User: The target is a pyridoxamine 5'-phosphate oxidase N-terminal domain-containing protein from Micrococcales.

Target sequence: MTAYEDASPASDADWTRLGAESFVSLGTFRKNGEVVSTPVWIAPDGAALVVTTERSTGKVKRLRRNARVVLQPCSRMGKVEPGAPLVKAVAVVTDTAAAERSATDALGKKYGFQFRAFLTVERFVRRLQRRPGERVILRITRRGAGDDGAD

Starting nanobody, numbered sequentially: QVQLQESGGGLVQAGGSLRLSCAASGGTSGIDLMGWFRQAPGKEREFVAASIVIGGTTYYADSVRGRFTISRDNAKNTVYLEMNSLKPEDTAVYYCAALVGLFNRDEDDQPHFFWGQGTQVTVSS

Structure prediction before any mutation:
Amino acid sequence: MTAYEDASPASDADWTRLGAESFVSLGTFRKNGEVVSTPVWIAPDGAALVVTTERSTGKVKRLRRNARVVLQPCSRMGKVEPGAPLVKAVAVVTDTAAAERSATDALGKKYGFQFRAFLTVERFVRRLQRRPGERVILRITRRGAGDDGAD
Amino acid sequence: QVQLQESGGGLVQAGGSLRLSCAASGGTSGIDLMGWFRQAPGKEREFVAASIVIGGTTYYADSVRGRFTISRDNAKNTVYLEMNSLKPEDTAVYYCAALVGLFNRDEDDQPHFFWGQGTQVTVSS
Repeated sequence: MTAYEDASPASDADWTRLGAESFVSLGTFRKNGEVVSTPVWIAPDGAALVVTTERSTGKVKRLRRNARVVLQPCSRMGKVEPGAPLVKAVAVVTDTAAAERSATDALGKKYGFQFRAFLTVERFVRRLQRRPGERVILRITRRGAGDDGAD
Repeated sequence: QVQLQESGGGLVQAGGSLRLSCAASGGTSGIDLMGWFRQAPGKEREFVAASIVIGGTTYYADSVRGRFTISRDNAKNTVYLEMNSLKPEDTAVYYCAALVGLFNRDEDDQPHFFWGQGTQVTVSS
């Protein structure tokens, strides 16, 4: 049994809670079915949740093979409290300018100056080091009851 | 948990100098960058200067370049901001900042800032 099979379809309350949490544990899956969980900043953007990350991270590599994810409220360090909901979802990697603007606005509205400070510092570092650290957007949509057939 | 402790703020005449210090303690492994932001009354917090821990590369906002110098003592996890040729528009609360997870050394790291409580710098004309 995988963590995805143990996760529940998202209720409206769980989805709203996930969009409001300061950090959410995003679980992505290795080829062998093992989950790798990382804390992420996350924000509501319409009916979806959005995450920004670097294109070269392991989570993006894993999502290109398997778009299924699990979400759970967590601390900044990824600690999960007993009873925290574990929710099924699907994440699509997108890098269009429109998606980036929409996600940047949503994350900026939620996290304020901390997010803007991070983007400012990243811009300085990227420019000087000529790093190819393009950011991509994960657009996460919930799986309702009965959606498991896509697996 | 990273904790930051600033010192060195105060009142100074225009054209004068101040030196700020910020020491990081607690869970300091994984700090990629330390630096300074400032917030003037009625304005948003803005970037001032930063130093990368590995390699020591420094970055400056255009408004302070040539006047401010950031330096760092890696052994003490301490960053300094030497401020010269101060102007009244440099008046602000100066916040130390430490950024964990800027470089994706572990592919699962999430970036996060830690902030000090701030130290007031006032430049009189």

Model: None of these binders has been made or assayed; their structures and binding effects are predictions.

User: What does p.His112Tyr do in CDR3?

Model: The histidine rests against target Phe23 and Arg76 and hydrogen-bonds to target Gln114. The edit is a large predicted gain, so this mutant becomes the template for further edits. Tyrosine packs against all three without that hydrogen bond, and binder Gln110 gains packing and a hydrogen bond with target Trp41. The larger ring probably fills the site better and settles the neighboring loop.

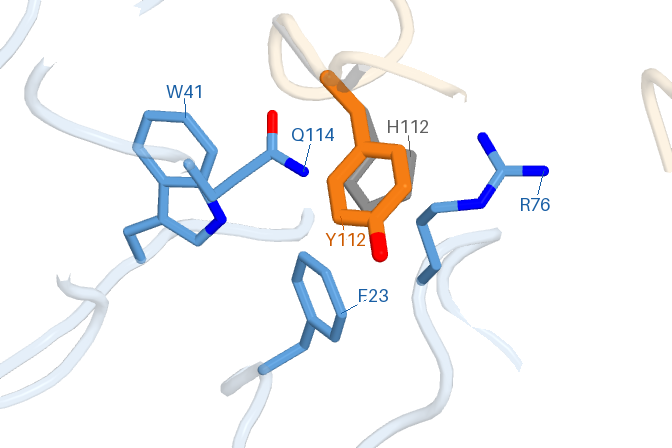
The p.His112Tyr edit, old side chain gray and new orange, with target Phe23, Trp41, Arg76 and Gln114 in blue. In every panel, a dashed line is a polar contact in that particular model; a bond that most other predictions lack is treated as absent in the text.

User: And p.Phe113Trp, next door?

Model: Binder Phe113 lies against Ala117, Phe118 and Val121 on a target helix, its backbone hydrogen-bonded to target Gln114. Tryptophan is expected to reduce affinity and is not kept. It retains those contacts and adds packing on Gln114, so the contacts alone don't explain the loss. Its bulk may strain the fit.

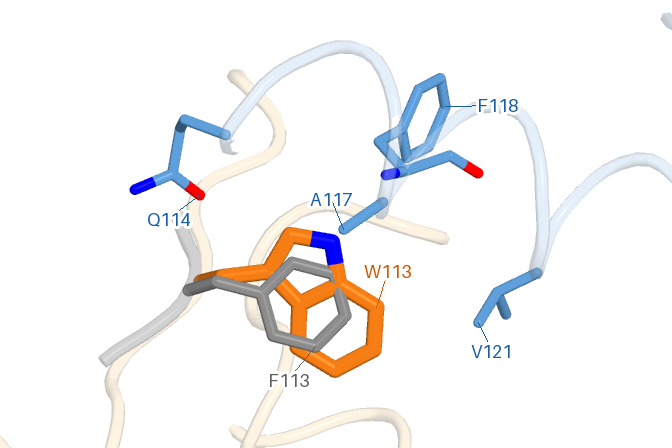
The p.Phe113Trp edit beside target Gln114, Ala117, Phe118 and Val121.

User: How about p.Gln110Glu in CDR3?

Model: The glutamine touches target Phe23, Val40 and Trp41 and hydrogen-bonds to the Trp41 backbone. The edit is predicted to be harmless, without improving the template. Glutamate instead forms salt bridges with target Lys59 and Arg135 and a hydrogen bond with target Thr53. Lost packing and the cost of stripping water from a charge may cancel these additions.

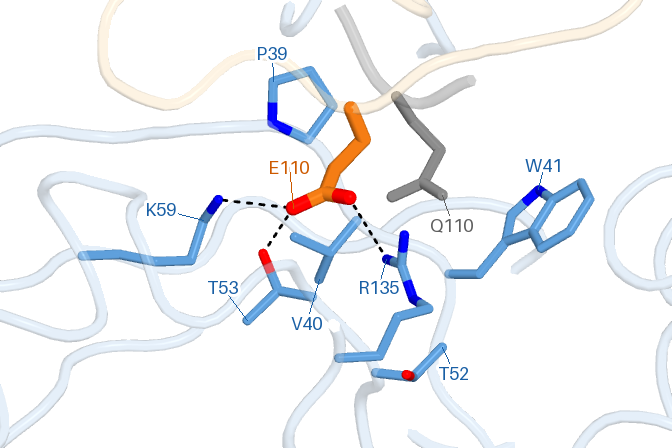
The p.Gln110Glu edit among target Val40, Trp41, Thr53, Lys59 and Arg135.

User: What happens with p.Tyr112Lys?

Model: This CDR3 tyrosine meets target Phe23, Arg76 and Gln114. Lysine is predicted to be very harmful, so tyrosine stays. No reliable bound arrangement emerges. Plausibly, the edit removes a broad packing surface while putting a positive charge near target Arg76.

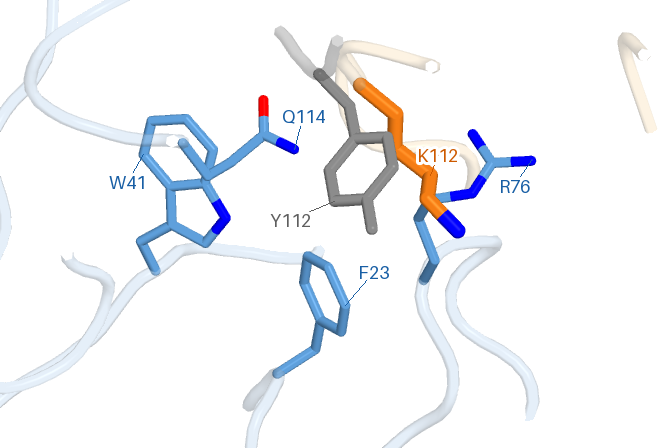
The p.Tyr112Lys mutant overlaid on the template's pose, with target Phe23, Trp41, Arg76 and Gln114.

User: And p.Asp109Asn, in the same loop?

Model: The aspartate leans on target Met77. Predicted affinity is essentially unchanged, and the template stands. Asparagine only grazes target Pro39 and Met77, suggesting that the negative charge here matters little.

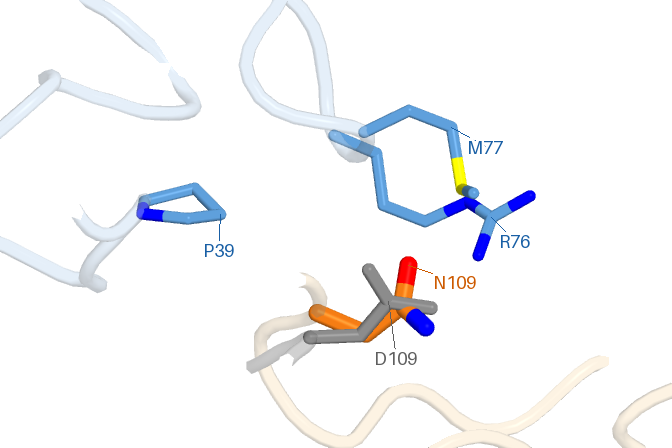
The p.Asp109Asn edit near target Pro39, Arg76 and Met77.

User: What about p.Tyr59His in CDR2?

Model: The tyrosine covers Phe124, Val125 and Leu128, a hydrophobic patch on the target helix. Histidine is predicted to be neutral and is not adopted. It reaches only Phe124, but binder Ala50 and Thr57 now meet target Phe124 and Leu128, respectively, which may compensate.

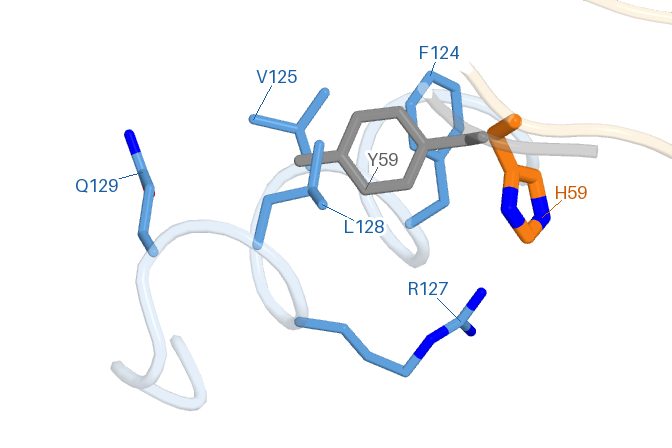
The p.Tyr59His edit with target Phe124, Val125 and Leu128.

User: How does p.Gln110Pro fare?

Model: This CDR3 glutamine contacts target Phe23, Val40 and Trp41, with a hydrogen bond to the Trp41 backbone. There is no clear predicted gain or loss, so the template keeps glutamine. Proline sits against target Phe23 and Pro39, while binder Pro111 picks up target Trp41. The new nonpolar contacts seem to offset the missing hydrogen bond.

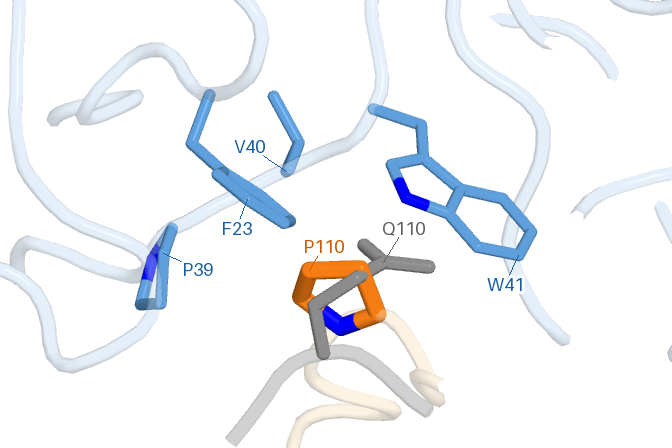
The p.Gln110Pro edit beside target Phe23, Pro39, Val40 and Trp41.

User: What does p.Phe113Tyr do?

Model: The binder's CDR3 phenylalanine faces target Ala117, Phe118 and Val121. Adding a hydroxyl is expected to reduce affinity sharply, and the edit is dropped. The mutant cannot be placed confidently on the target. Together with the tryptophan result, this suggests a snug, nonpolar site with little room for extra bulk or a polar tip.

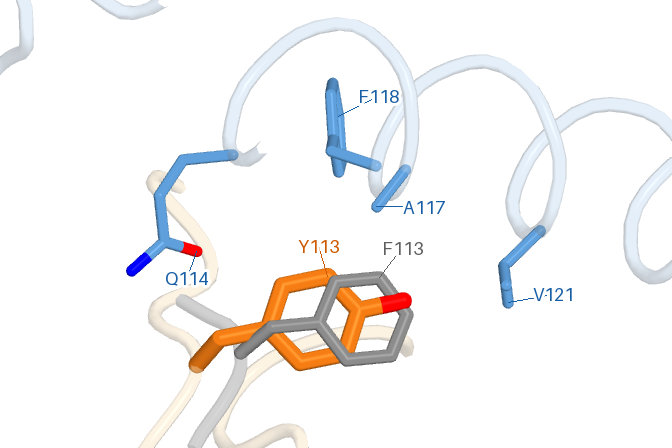
The p.Phe113Tyr edit with target Gln114, Ala117, Phe118 and Val121.

User: What about p.Asp106Phe and p.Asp109Phe together?

Model: In CDR3, Asp106 just brushes target Thr38, and Asp109 touches target Met77. The pair is predicted to be helpful, and both enter the template. Binder Phe109 keeps the Met77 contact, Phe106 finds no consistent partner in this model, and binder Glu107 gains contacts with target Thr38 and Thr57. A ring may suit methionine better, or shedding two charges may reposition the loop, but neither edit can be credited alone.

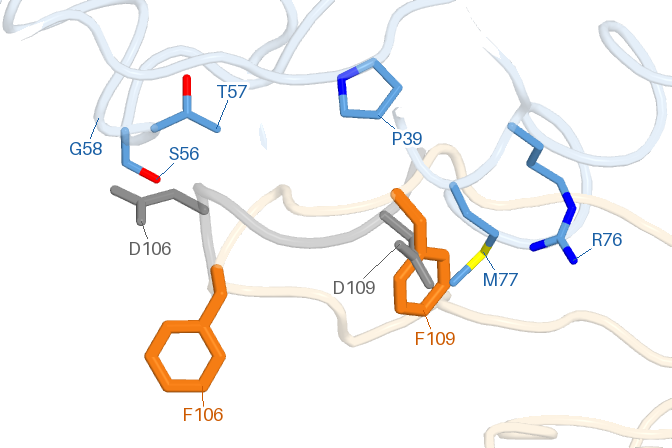
The p.Asp106Phe and p.Asp109Phe edits with target Pro39, Thr57, Gly58 and Met77.

User: And p.Arg105Lys?

Model: This CDR3 arginine has no lasting contact with the target. The swap is predicted to be harmless but no better, leaving the template as it is. Lysine finds no partner either, and keeping the charge at an unengaged position probably changes little.

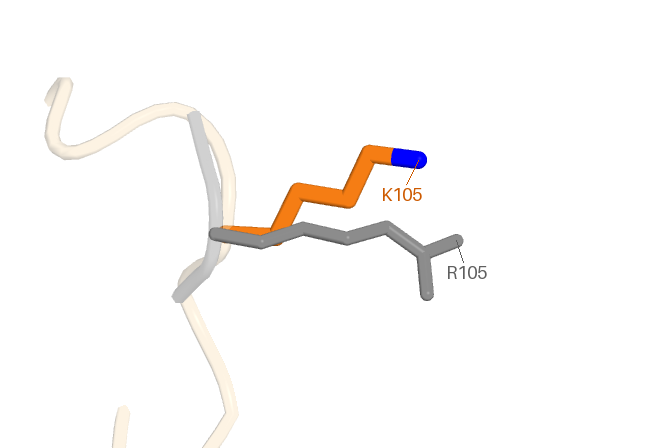
The p.Arg105Lys edit, with no target residue near enough to draw.

User: What comes of p.Glu107Leu in CDR3?

Model: The glutamate forms salt bridges with target Lys59 and Arg62, touches target Thr38 and hydrogen-bonds to target Thr57. Leucine brings a predicted loss and is set aside. It makes no stable target contact. Binder Asp108 now pairs with Lys59, but that apparently cannot replace the lost polar network.

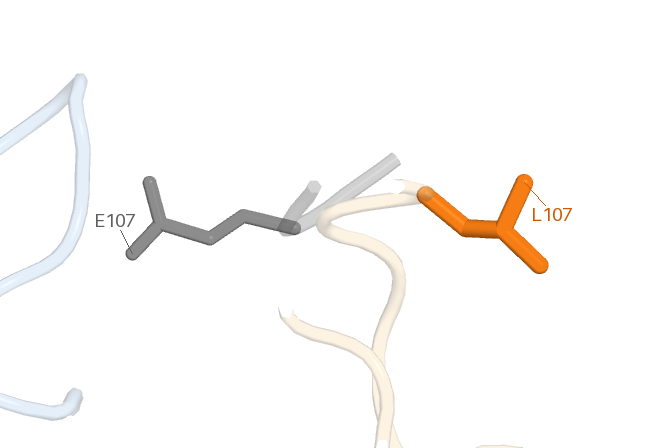
The p.Glu107Leu edit, with the template overlaid on the mutant's pose and no target residue within drawing range.

User: What does p.Gln110Pro do on the current template?

Model: Here the glutamine touches target Phe23 and Trp41 and hydrogen-bonds to the backbones of target Trp41 and Arg76. The edit is expected to enhance affinity greatly, and this mutant becomes the template. Proline nestles among target Phe23, Pro39, Val40 and Trp41, while binder Leu99 and Leu102 reach target Val121. Its rigid, nonpolar ring may hold CDR3 against this hydrophobic patch. The same edit is neutral with aspartates at binder positions 106 and 109, so the benefit appears to depend on one or both phenylalanines.

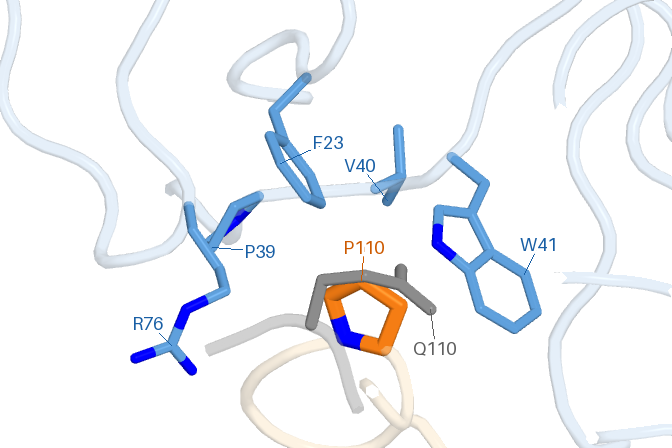
The p.Gln110Pro edit among target Phe23, Pro39, Val40, Trp41 and Arg76.

User: How about p.Glu107Gln with p.Pro111Ile?

Model: In CDR3, Glu107 now touches target Thr57 and hydrogen-bonds with target Gly58 and Lys59, while Pro111 rests on target Trp41 and Phe118. The pair is a large predicted loss and is discarded. Glutamine merely skims target Thr38, isoleucine keeps only Phe118, and binder Phe106 loses contacts it has in the template with target Trp41 and Thr52. The loop probably shifts, though either edit could be responsible.

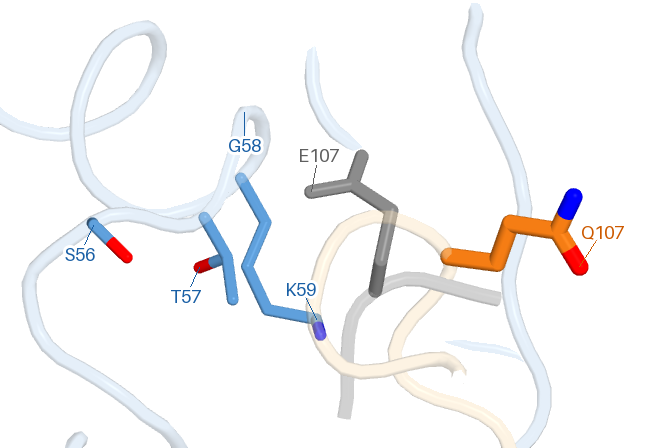
The p.Glu107Gln edit near target Ser56, Thr57, Gly58 and Lys59.

User: And p.Arg105Lys on this template?

Model: The CDR3 arginine now forms a salt bridge with target Glu54 but also lies against the positively charged target Arg131. Lysine is predicted to make little difference, so arginine remains. It touches Glu54 without the salt bridge and leaves Arg131, perhaps giving up an attraction and a repulsion of similar size.

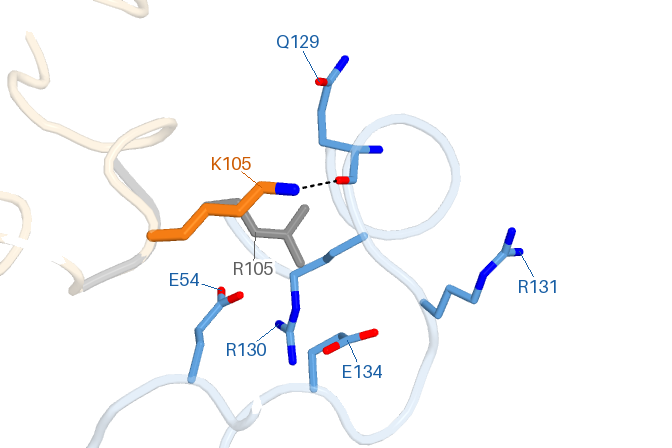
The p.Arg105Lys edit with target Glu54, Arg131 and Glu134.

User: What about p.Leu99Tyr with p.Phe106Lys?

Model: Both are in CDR3. Leu99 touches target Val121, and Phe106 is now surrounded by target Trp41, Thr52, Thr53, Glu54, Phe118 and Arg135. The combination is predicted to be very harmful and is not carried forward. Tyrosine contacts target Phe118 and Val121, while lysine makes only a backbone hydrogen bond with target Gly58. Emptying the phenylalanine's pocket is a plausible cause, but the tyrosine's share cannot be separated.

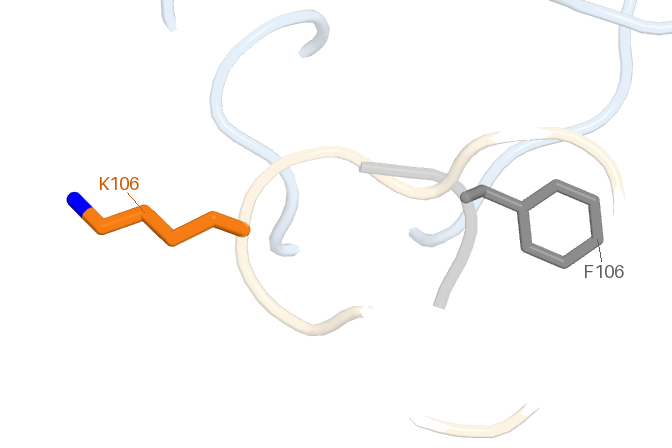
The p.Phe106Lys edit, with the template overlaid on the mutant's pose and no target residue close enough to show.

User: Which design is best overall, and what does this target want from a binder?

Model: The best carries p.Asp106Phe, p.Asp109Phe, p.Gln110Pro and p.His112Tyr, a large predicted gain over the start, with a confidently modelled interface.

Its sequence: QVQLQESGGGLVQAGGSLRLSCAASGGTSGIDLMGWFRQAPGKEREFVAASIVIGGTTYYADSVRGRFTISRDNAKNTVYLEMNSLKPEDTAVYYCAALVGLFNRFEDFPPYFFWGQGTQVTVSS

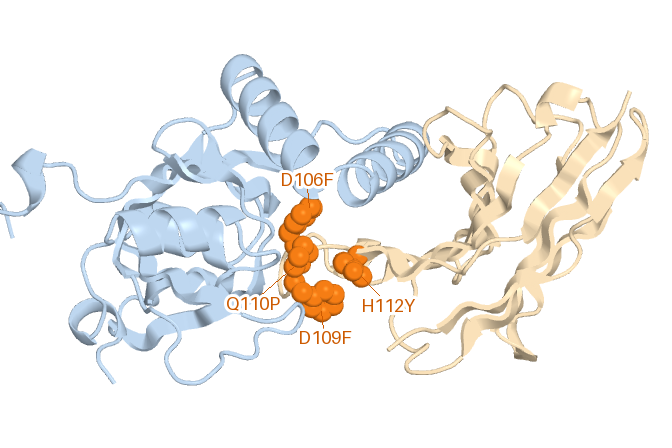
The final complex, target pale blue and binder pale orange, with side chains that differ from the start as orange spheres.

The predictions favor a CDR3 rich in aromatic rings and prolines. Binder Tyr112 spans target Phe23, Arg76 and Gln114, and binder Phe113 fits against target Ala117 and Phe118. Binder Pro110 and Pro111 cover the hydrophobic surface around target Trp41, with binder Phe106 in the adjoining pocket. At the polar edge, glutamate is favored at binder position 107, facing target Thr57 to Lys59.

Outside CDR3, binder Phe37, Phe47, Tyr59 and Trp115 cover the target's helical surface, and binder Glu44 pairs with target Arg116. Of these, only position 59 is varied, and it tolerates histidine. Binder position 105 accepts arginine or lysine.

In the binder, the predictions disfavor lysine at 112, tyrosine or tryptophan at 113, leucine at 107, and the pairs Gln107 with Ile111 and Tyr99 with Lys106. They also suggest that extra salt bridges need not help, and that a neutral edit deserves another look once its neighbors change.